A binder for this site on a DUF1877 family protein from Actinomycetes faces a chemical problem: aromatic and aliphatic side chains lie among many acidic and a few basic ones. It must cover greasy surface without stranding the charges nearby.

Target sequence: MGIRYYAYPINAADYERARQNPCLFHGDDPLFDAWGKEEDRPDMLYLDKCWQEFQYLFGVSESRPARPAFMLVQGEVEFTSTGWIAFERALSPAQVREVAADLATITSETLRAEISDLMTLRPNETSEQEFDYVSPLLADAKSFVSRLAEQGKGLVYLIG

Starting design, a 63-residue minibinder: VIELRLPANRRPSLDHDDVARLLRRMGYEVISPRAETADGVLPLDRVRFLRPGDELIVEATPL

Computed backbone of the complex, before any changes:
Amino acid sequence: MGIRYYAYPINAADYERARQNPCLFHGDDPLFDAWGKEEDRPDMLYLDKCWQEFQYLFGVSESRPARPAFMLVQGEVEFTSTGWIAFERALSPAQVREVAADLATITSETLRAEISDLMTLRPNETSEQEFDYVSPLLADAKSFVSRLAEQGKGLVYLIG
Amino acid sequence: VIELRLPANRRPSLDHDDVARLLRRMGYEVISPRAETADGVLPLDRVRFLRPGDELIVEATPL
Repeated sequence: MGIRYYAYPINAADYERARQNPCLFHGDDPLFDAWGKEEDRPDMLYLDKCWQEFQYLFGVSESRPARPAFMLVQGEVEFTSTGWIAFERALSPAQVREVAADLATITSETLRAEISDLMTLRPNETSEQEFDYVSPLLADAKSFVSRLAEQGKGLVYLIG
Repeated sequence: VIELRLPANRRPSLDHDDVARLLRRMGYEVISPRAETADGVLPLDRVRFLRPGDELIVEATPL
């Protein structure tokens, strides 16, 4: 299971180029960007495989439409006979601000409640295990996106 | 044979093949990847993900 989430900041002036050609704005090997030596690590967000949990938590449900934070993680890979093609997308500085504001409204209490709903789909896992997985990655996402929002930056992300 | 210790804060879930790929690119051949967790030292396939404070422990040889 090797499909993972990576995001990289972009300057506002680069957004239109990034929207058209996202691959120009992320590393050639994002896994090594995230797990390589600290001195070689670029500025990035690494959410591991948690993009799946965030899609569930932020996406459309029977009771409400997708929340703004869904923009950070929406997408799906295209499977091929030999692997997959990553999903890539750019967010504008305005979209980054919307995501940051929405993420800021999520508390530990609301996260636990929504994870309980998710756990009806994973009978071999406990809500505590999922909270321990999701909570630190959500904190990383909040910190990264909040900082970019303050800097007036967009971002490029890939799922792949 | 050396032992490498990697912090888990950026590597929440790994399997053996992930570790082998990473370390081979870094110049090592993986012998044994394990996780040091609050529940003790476990084989990597017994750990769904690594938590803050955990470490990935890898026995390896230089290539």

Every structure and outcome here is a computed prediction, with nothing measured in a laboratory. Each design makes substitutions in the binder that is the running best and is compared with it.

Q: How does the design fare with Leu23→Met in the first helix and Glu36→Arg in the second strand?

A: It is superior by the score and becomes the running best. Met23 just brushes target Trp35, whereas Leu23 had no stable contact. Position 36 stays off the interface with either charge. So small a change in contacts does little to explain the gain.

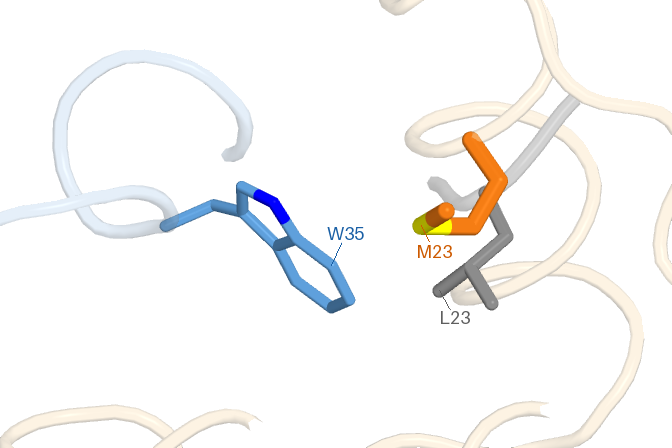
Leu23→Met beside target Trp35, with the old side chain gray, the new one orange and target residues blue, as in all the close-ups. In every panel, a dashed line is a polar contact in that particular model; the discussion ignores those that don't recur across predictions.

Q: What follows from the loop substitutions Leu14→Asp and Arg48→Tyr?

A: The result is inferior by the score, and neither is kept. Leu14 lay against target Leu31 and Trp35; Asp14 instead makes a backbone hydrogen bond with target Met1. Tyr48 gives up a salt bridge with target Glu130 to pack against and hydrogen-bond with target Glu125. The binder shifts, and its new contacts apparently fail to replace the lost nonpolar packing and charge pairing.

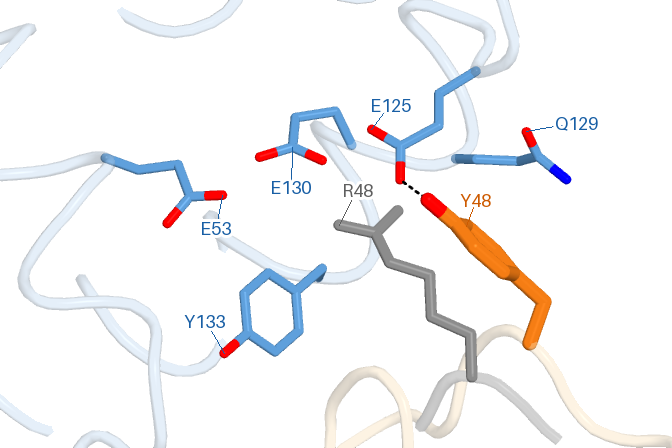
Arg48→Tyr with target Glu53, Glu125, Glu130 and Tyr133.

Q: What about Met23→Tyr in the helix, with Leu56→Met in the third strand?

A: By the score this design is inferior, so the running best stands. Met23 grazed target Trp35 and Leu56 rested on it, but neither replacement keeps a stable contact. Binder Arg10 now reaches that tryptophan, though probably as a poor stand-in for nonpolar cover.

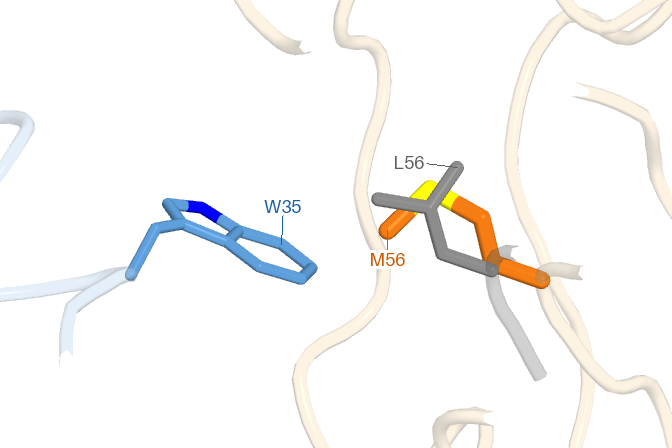
Leu56→Met beside target Trp35.

Q: How do Met26→Leu in the helix and Phe49→His in a loop compare?

A: They prove inferior by the score and are dropped. Met26 spanned target Phe32 and Trp35, while the shorter leucine reaches only Phe32. His49 stays on target Tyr133 but loses the phenylalanine's contact with target Asp132. Reduced packing at either position could be responsible.

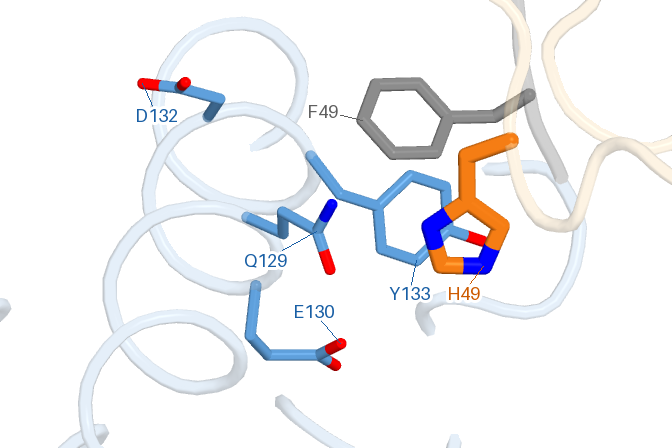
Phe49→His with target Asp132 and Tyr133.

Q: What does Pro12→Ile do in the loop before the helix?

A: It makes the design far superior by the score, giving a new running best. Pro12 touched target Tyr46 and Asp48; Ile12 lies against target Tyr46 and Trp35. A branched hydrocarbon plausibly suits the space between these aromatic rings. Removing proline may also let the loop settle, since binder Asn9 and Arg10 gain hydrogen bonds to the backbone of target Trp35 and Gly36, respectively.

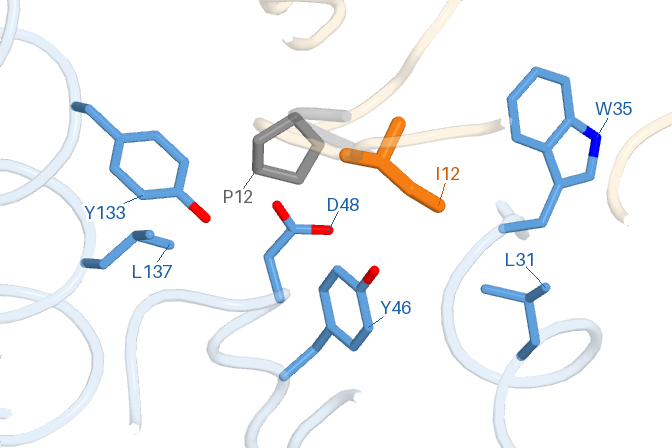
Pro12→Ile with target Trp35, Tyr46 and Asp48.

Q: Where do Leu22→Gln in the helix and Arg51→Tyr in a loop leave the design?

A: They leave it far inferior by the score, and both are discarded. Leu22 sat among target Leu31, Phe32 and Trp35, and Arg51 paired with target Asp132. No reliable placement is predicted for the variant, so its contacts are unknown. A polar amide seems ill suited to that greasy patch, but the removed charge may matter too.

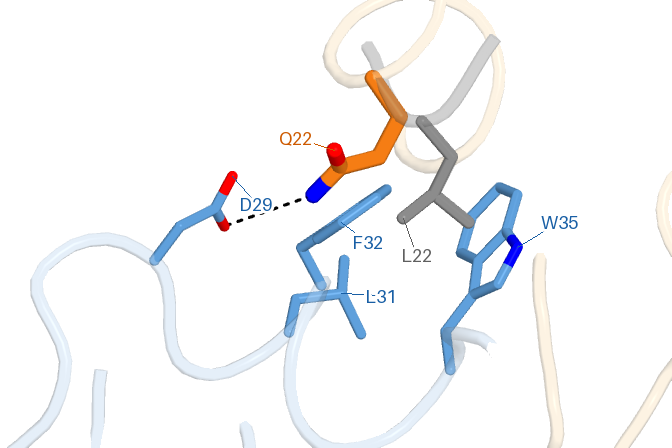
Leu22→Gln with target Leu31, Phe32 and Trp35.

Q: What is the effect of Asp18→Met in the helix?

A: The score rates it inferior, and the aspartate stays. Asp18 formed a salt bridge with target Arg4 while touching target Leu31. Methionine packs against both but cannot pair with the charge, and the binder's loop loses hydrogen bonds to the backbone of target Trp35 and Gly36. This lone substitution suggests that the carboxylate is worth more here than extra hydrocarbon.

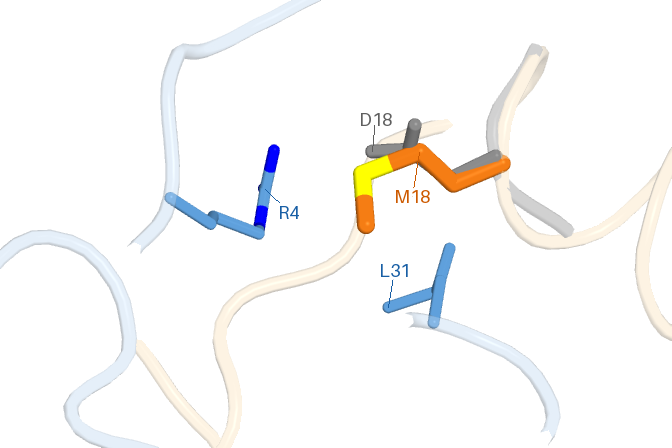
Asp18→Met with target Arg4 and Leu31.

Q: What happens with Leu22→Arg and Arg48→His?

A: This pair is far inferior by the score and is set aside. Arg22 still meets target Phe32 and Trp35, but loses target Leu31 and brings charge to a nonpolar patch. Arg48 formed salt bridges with target Glu53, Glu125 and Glu130; the shorter, mostly neutral histidine only skims target Glu125 and Tyr133. Both changes look costly, though their shares cannot be separated.

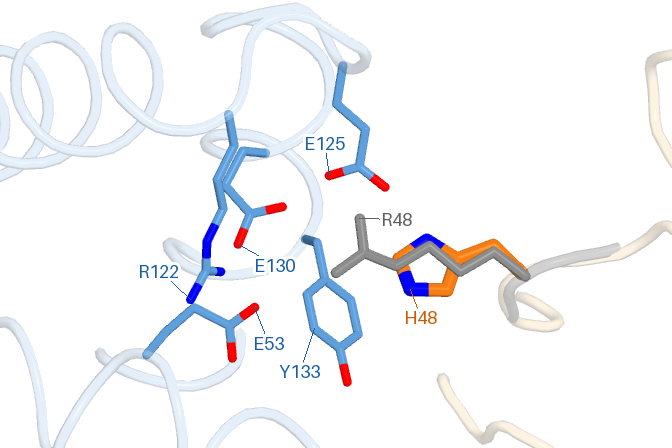
Arg48→His with target Glu53, Glu125, Glu130 and Tyr133.

Q: How does the binder take Leu6→Tyr in the first strand, with Arg10→Glu and Ser13→Asn in the following loop?

A: Far inferior by the score, the design goes no further. Leu6 rested on target Trp35, and Ser13 hydrogen-bonded with target Arg4 and Asp48. Arg10 paired with target Glu38 and bonded to the target backbone from Ala34 to Gly36. The new complex is too uncertain to read, although glutamate would be expected to repel Glu38 and cannot donate those hydrogen bonds.

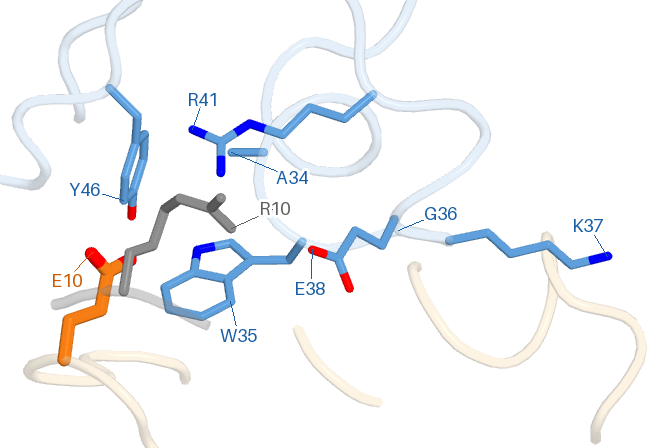
Arg10→Glu with target Ala34, Trp35, Gly36 and Glu38.

Q: What comes of Ile12→Arg and Ser13→Lys, together with Arg21→Ile in the helix?

A: The combination is far inferior by the score, leaving the running best unchanged. Arg12 keeps target Trp35 but loses target Tyr46. Lys13 gains a salt bridge with target Glu53 while giving up serine's side-chain hydrogen bond to target Asp48. Ile21 trades a salt bridge with target Asp29 for contact with target Met1. The binder moves, and the new charge pair apparently cannot compensate.

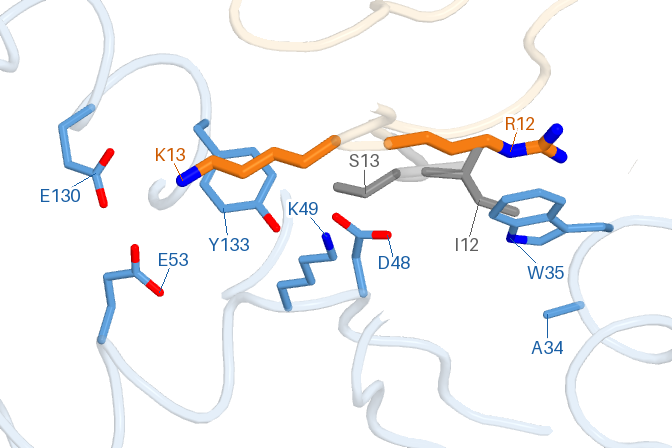
Ser13→Lys and Ile12→Arg with target Trp35, Asp48 and Glu53.

Q: And the loop substitutions Arg11→Phe and Ser13→Asn, with Arg25→Val in the helix?

A: By the score they are far inferior, and none is retained. Phe11 still touches target Pro136 but loses the arginine's bonds to target Asp132. Asn13 preserves the backbone hydrogen bonds, though not the side-chain bond to target Asp48. Val25 reaches neither target Asp29 nor Phe32, both partners of Arg25. The binder slides, perhaps because these polar anchors are gone.

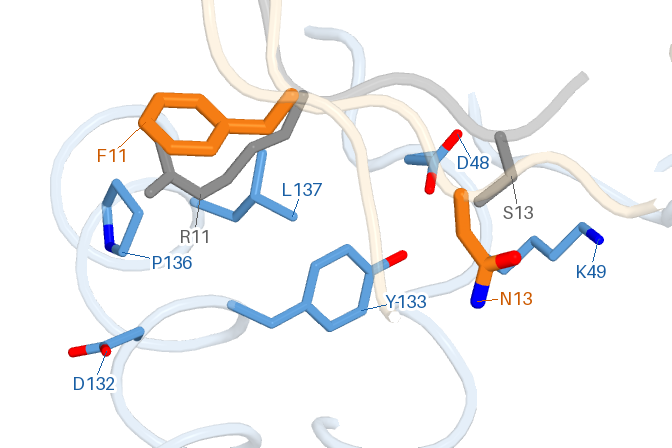
Ser13→Asn and Arg11→Phe with target Asp48, Asp132 and Pro136.

Q: How does Leu14→Thr fare by itself?

A: It comes out far inferior by the score, so leucine remains. Leu14 packed against target Leu31 and Trp35, whereas the smaller, more polar threonine only grazes target Arg4 and Trp35. Binder Leu6 and Asn9 also lose their contacts with Trp35. This suggests that Leu14 both fills a hydrophobic space and steadies its neighbours.

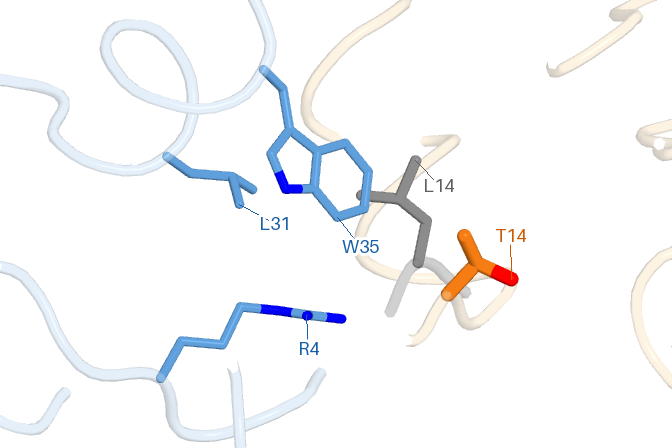
Leu14→Thr with target Arg4, Leu31 and Trp35.

Q: What results from the loop substitutions Asn9→Met and Phe49→Tyr, with Pro33→Ala in the second strand?

A: The design is superior by the score and takes over as the running best. Met9 stays on target Lys37 but lacks the asparagine's hydrogen bond to the backbone of target Trp35. Tyr49 packs against target Tyr133 as phenylalanine did, and position 33 remains off the interface. Binder Arg11 and Arg51 even lose salt bridges with target Asp132, so the contacts leave this gain unexplained.

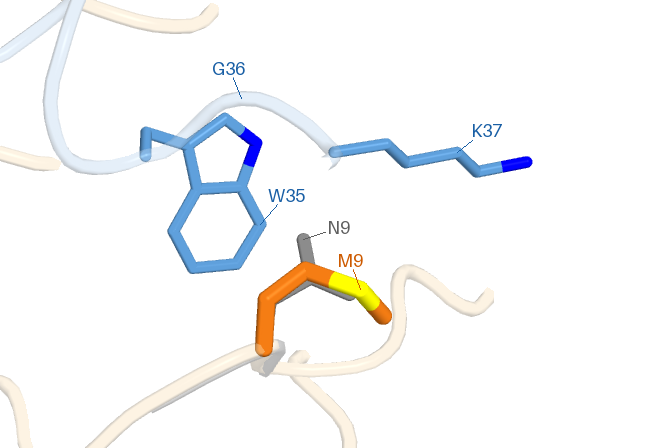
Asn9→Met with target Trp35, Gly36 and Lys37.

Q: How do Asp18→Asn and Tyr49→Arg turn out?

A: The score finds them far inferior, and they are not carried forward. Asn18 reduces the salt bridge with target Arg4 to a hydrogen bond. Arg49 stays on target Tyr133 and pairs with target Glu53 and Glu130, but sits near the like charge of target Arg122. The lost carboxylate echoes Asp18→Met, though crowded positive charge may contribute.

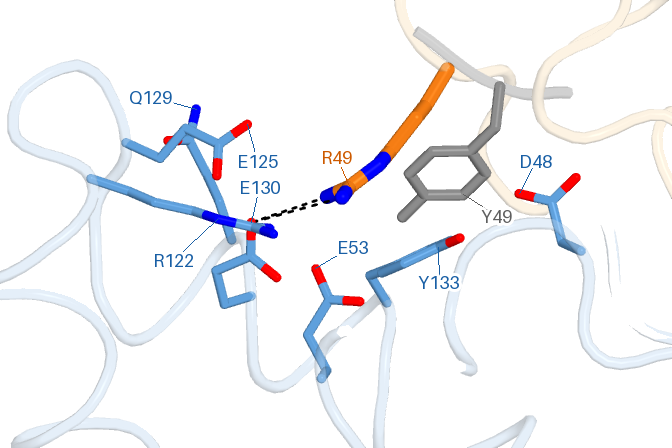
Tyr49→Arg with target Glu53, Arg122, Glu130 and Tyr133.

Q: What happens when Arg10→Ser, Leu14→Phe and Asp18→Trp come together?

A: The outcome is far inferior by the score, and the running best holds. No dependable binding arrangement emerges. The substitutions remove the charges that paired with target Glu38 and Arg4, and introduce bulky rings at positions that faced target Leu31. Lost pairing or crowding could each be the cause.

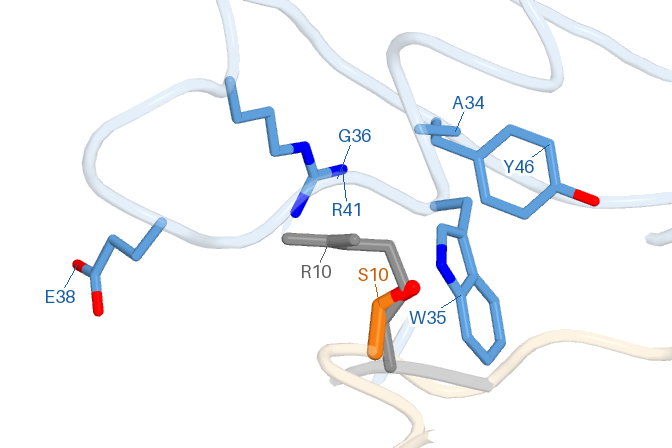
Arg10→Ser with target Ala34, Gly36, Glu38 and Tyr46.

Q: What do Leu6→Trp and Arg10→Asp bring?

A: They yield a design far inferior by the score, which is not kept. Trp6 maintains contact with target Trp35 and adds target Gly36. Asp10 pairs with target Arg41, previously a like-charged neighbour, but approaches the acidic target Asp140. It also loses the arginine's backbone partners, salt bridge with target Glu38 and packing on target Tyr46, probably more than the new pairing repays.

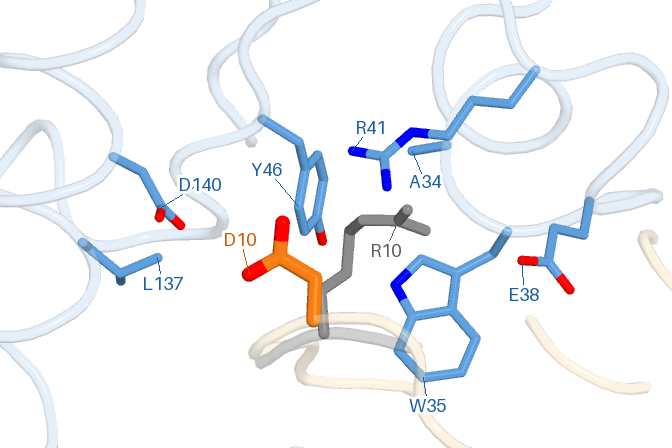
Arg10→Asp with target Glu38, Arg41, Tyr46 and Asp140.

The best design overall carries Asn9→Met, Pro12→Ile, Leu23→Met, Pro33→Ala, Glu36→Arg and Phe49→Tyr. It is far superior to the start by the score, and its interface is predicted with confidence.

Final sequence: VIELRLPAMRRISLDHDDVARLMRRMGYEVISARARTADGVLPLDRVRYLRPGDELIVEATPL

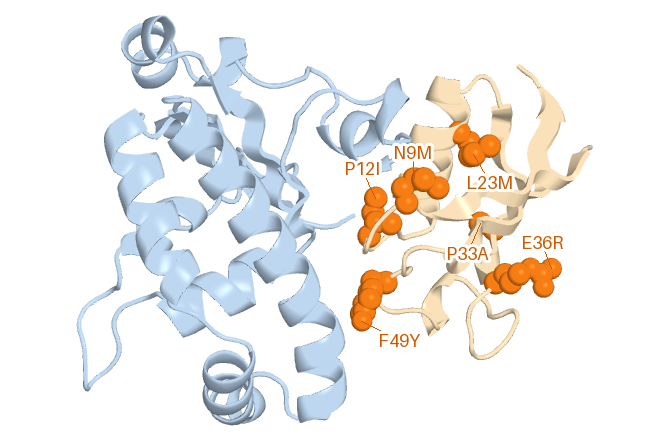
The whole final complex, with the target pale blue, the binder pale orange and side chains that differ from the start as orange spheres.

The predictions favor nonpolar cover for target Leu31, Phe32, Trp35 and Tyr46. Binder Ile12 and Leu14 have the clearest support from single substitutions, with Leu6, Leu22, Met26 and Leu56 completing the patch. Around it, they favor a carboxylate at binder position 18 facing target Arg4.

On evidence from combined substitutions, they also favor binder Arg10 for target Glu38 and the nearby backbone, Ser13 for target Asp48, Arg21 and Arg25 for target Asp29, Arg48 for the target's glutamate cluster, and Tyr or Phe at position 49 against target Tyr133. They disfavor polar or charged residues at binder positions 14 and 22, neutralizing Asp18, and replacing Arg10 or Arg48. A new salt bridge is no sure predicted gain when it costs existing packing and hydrogen bonds.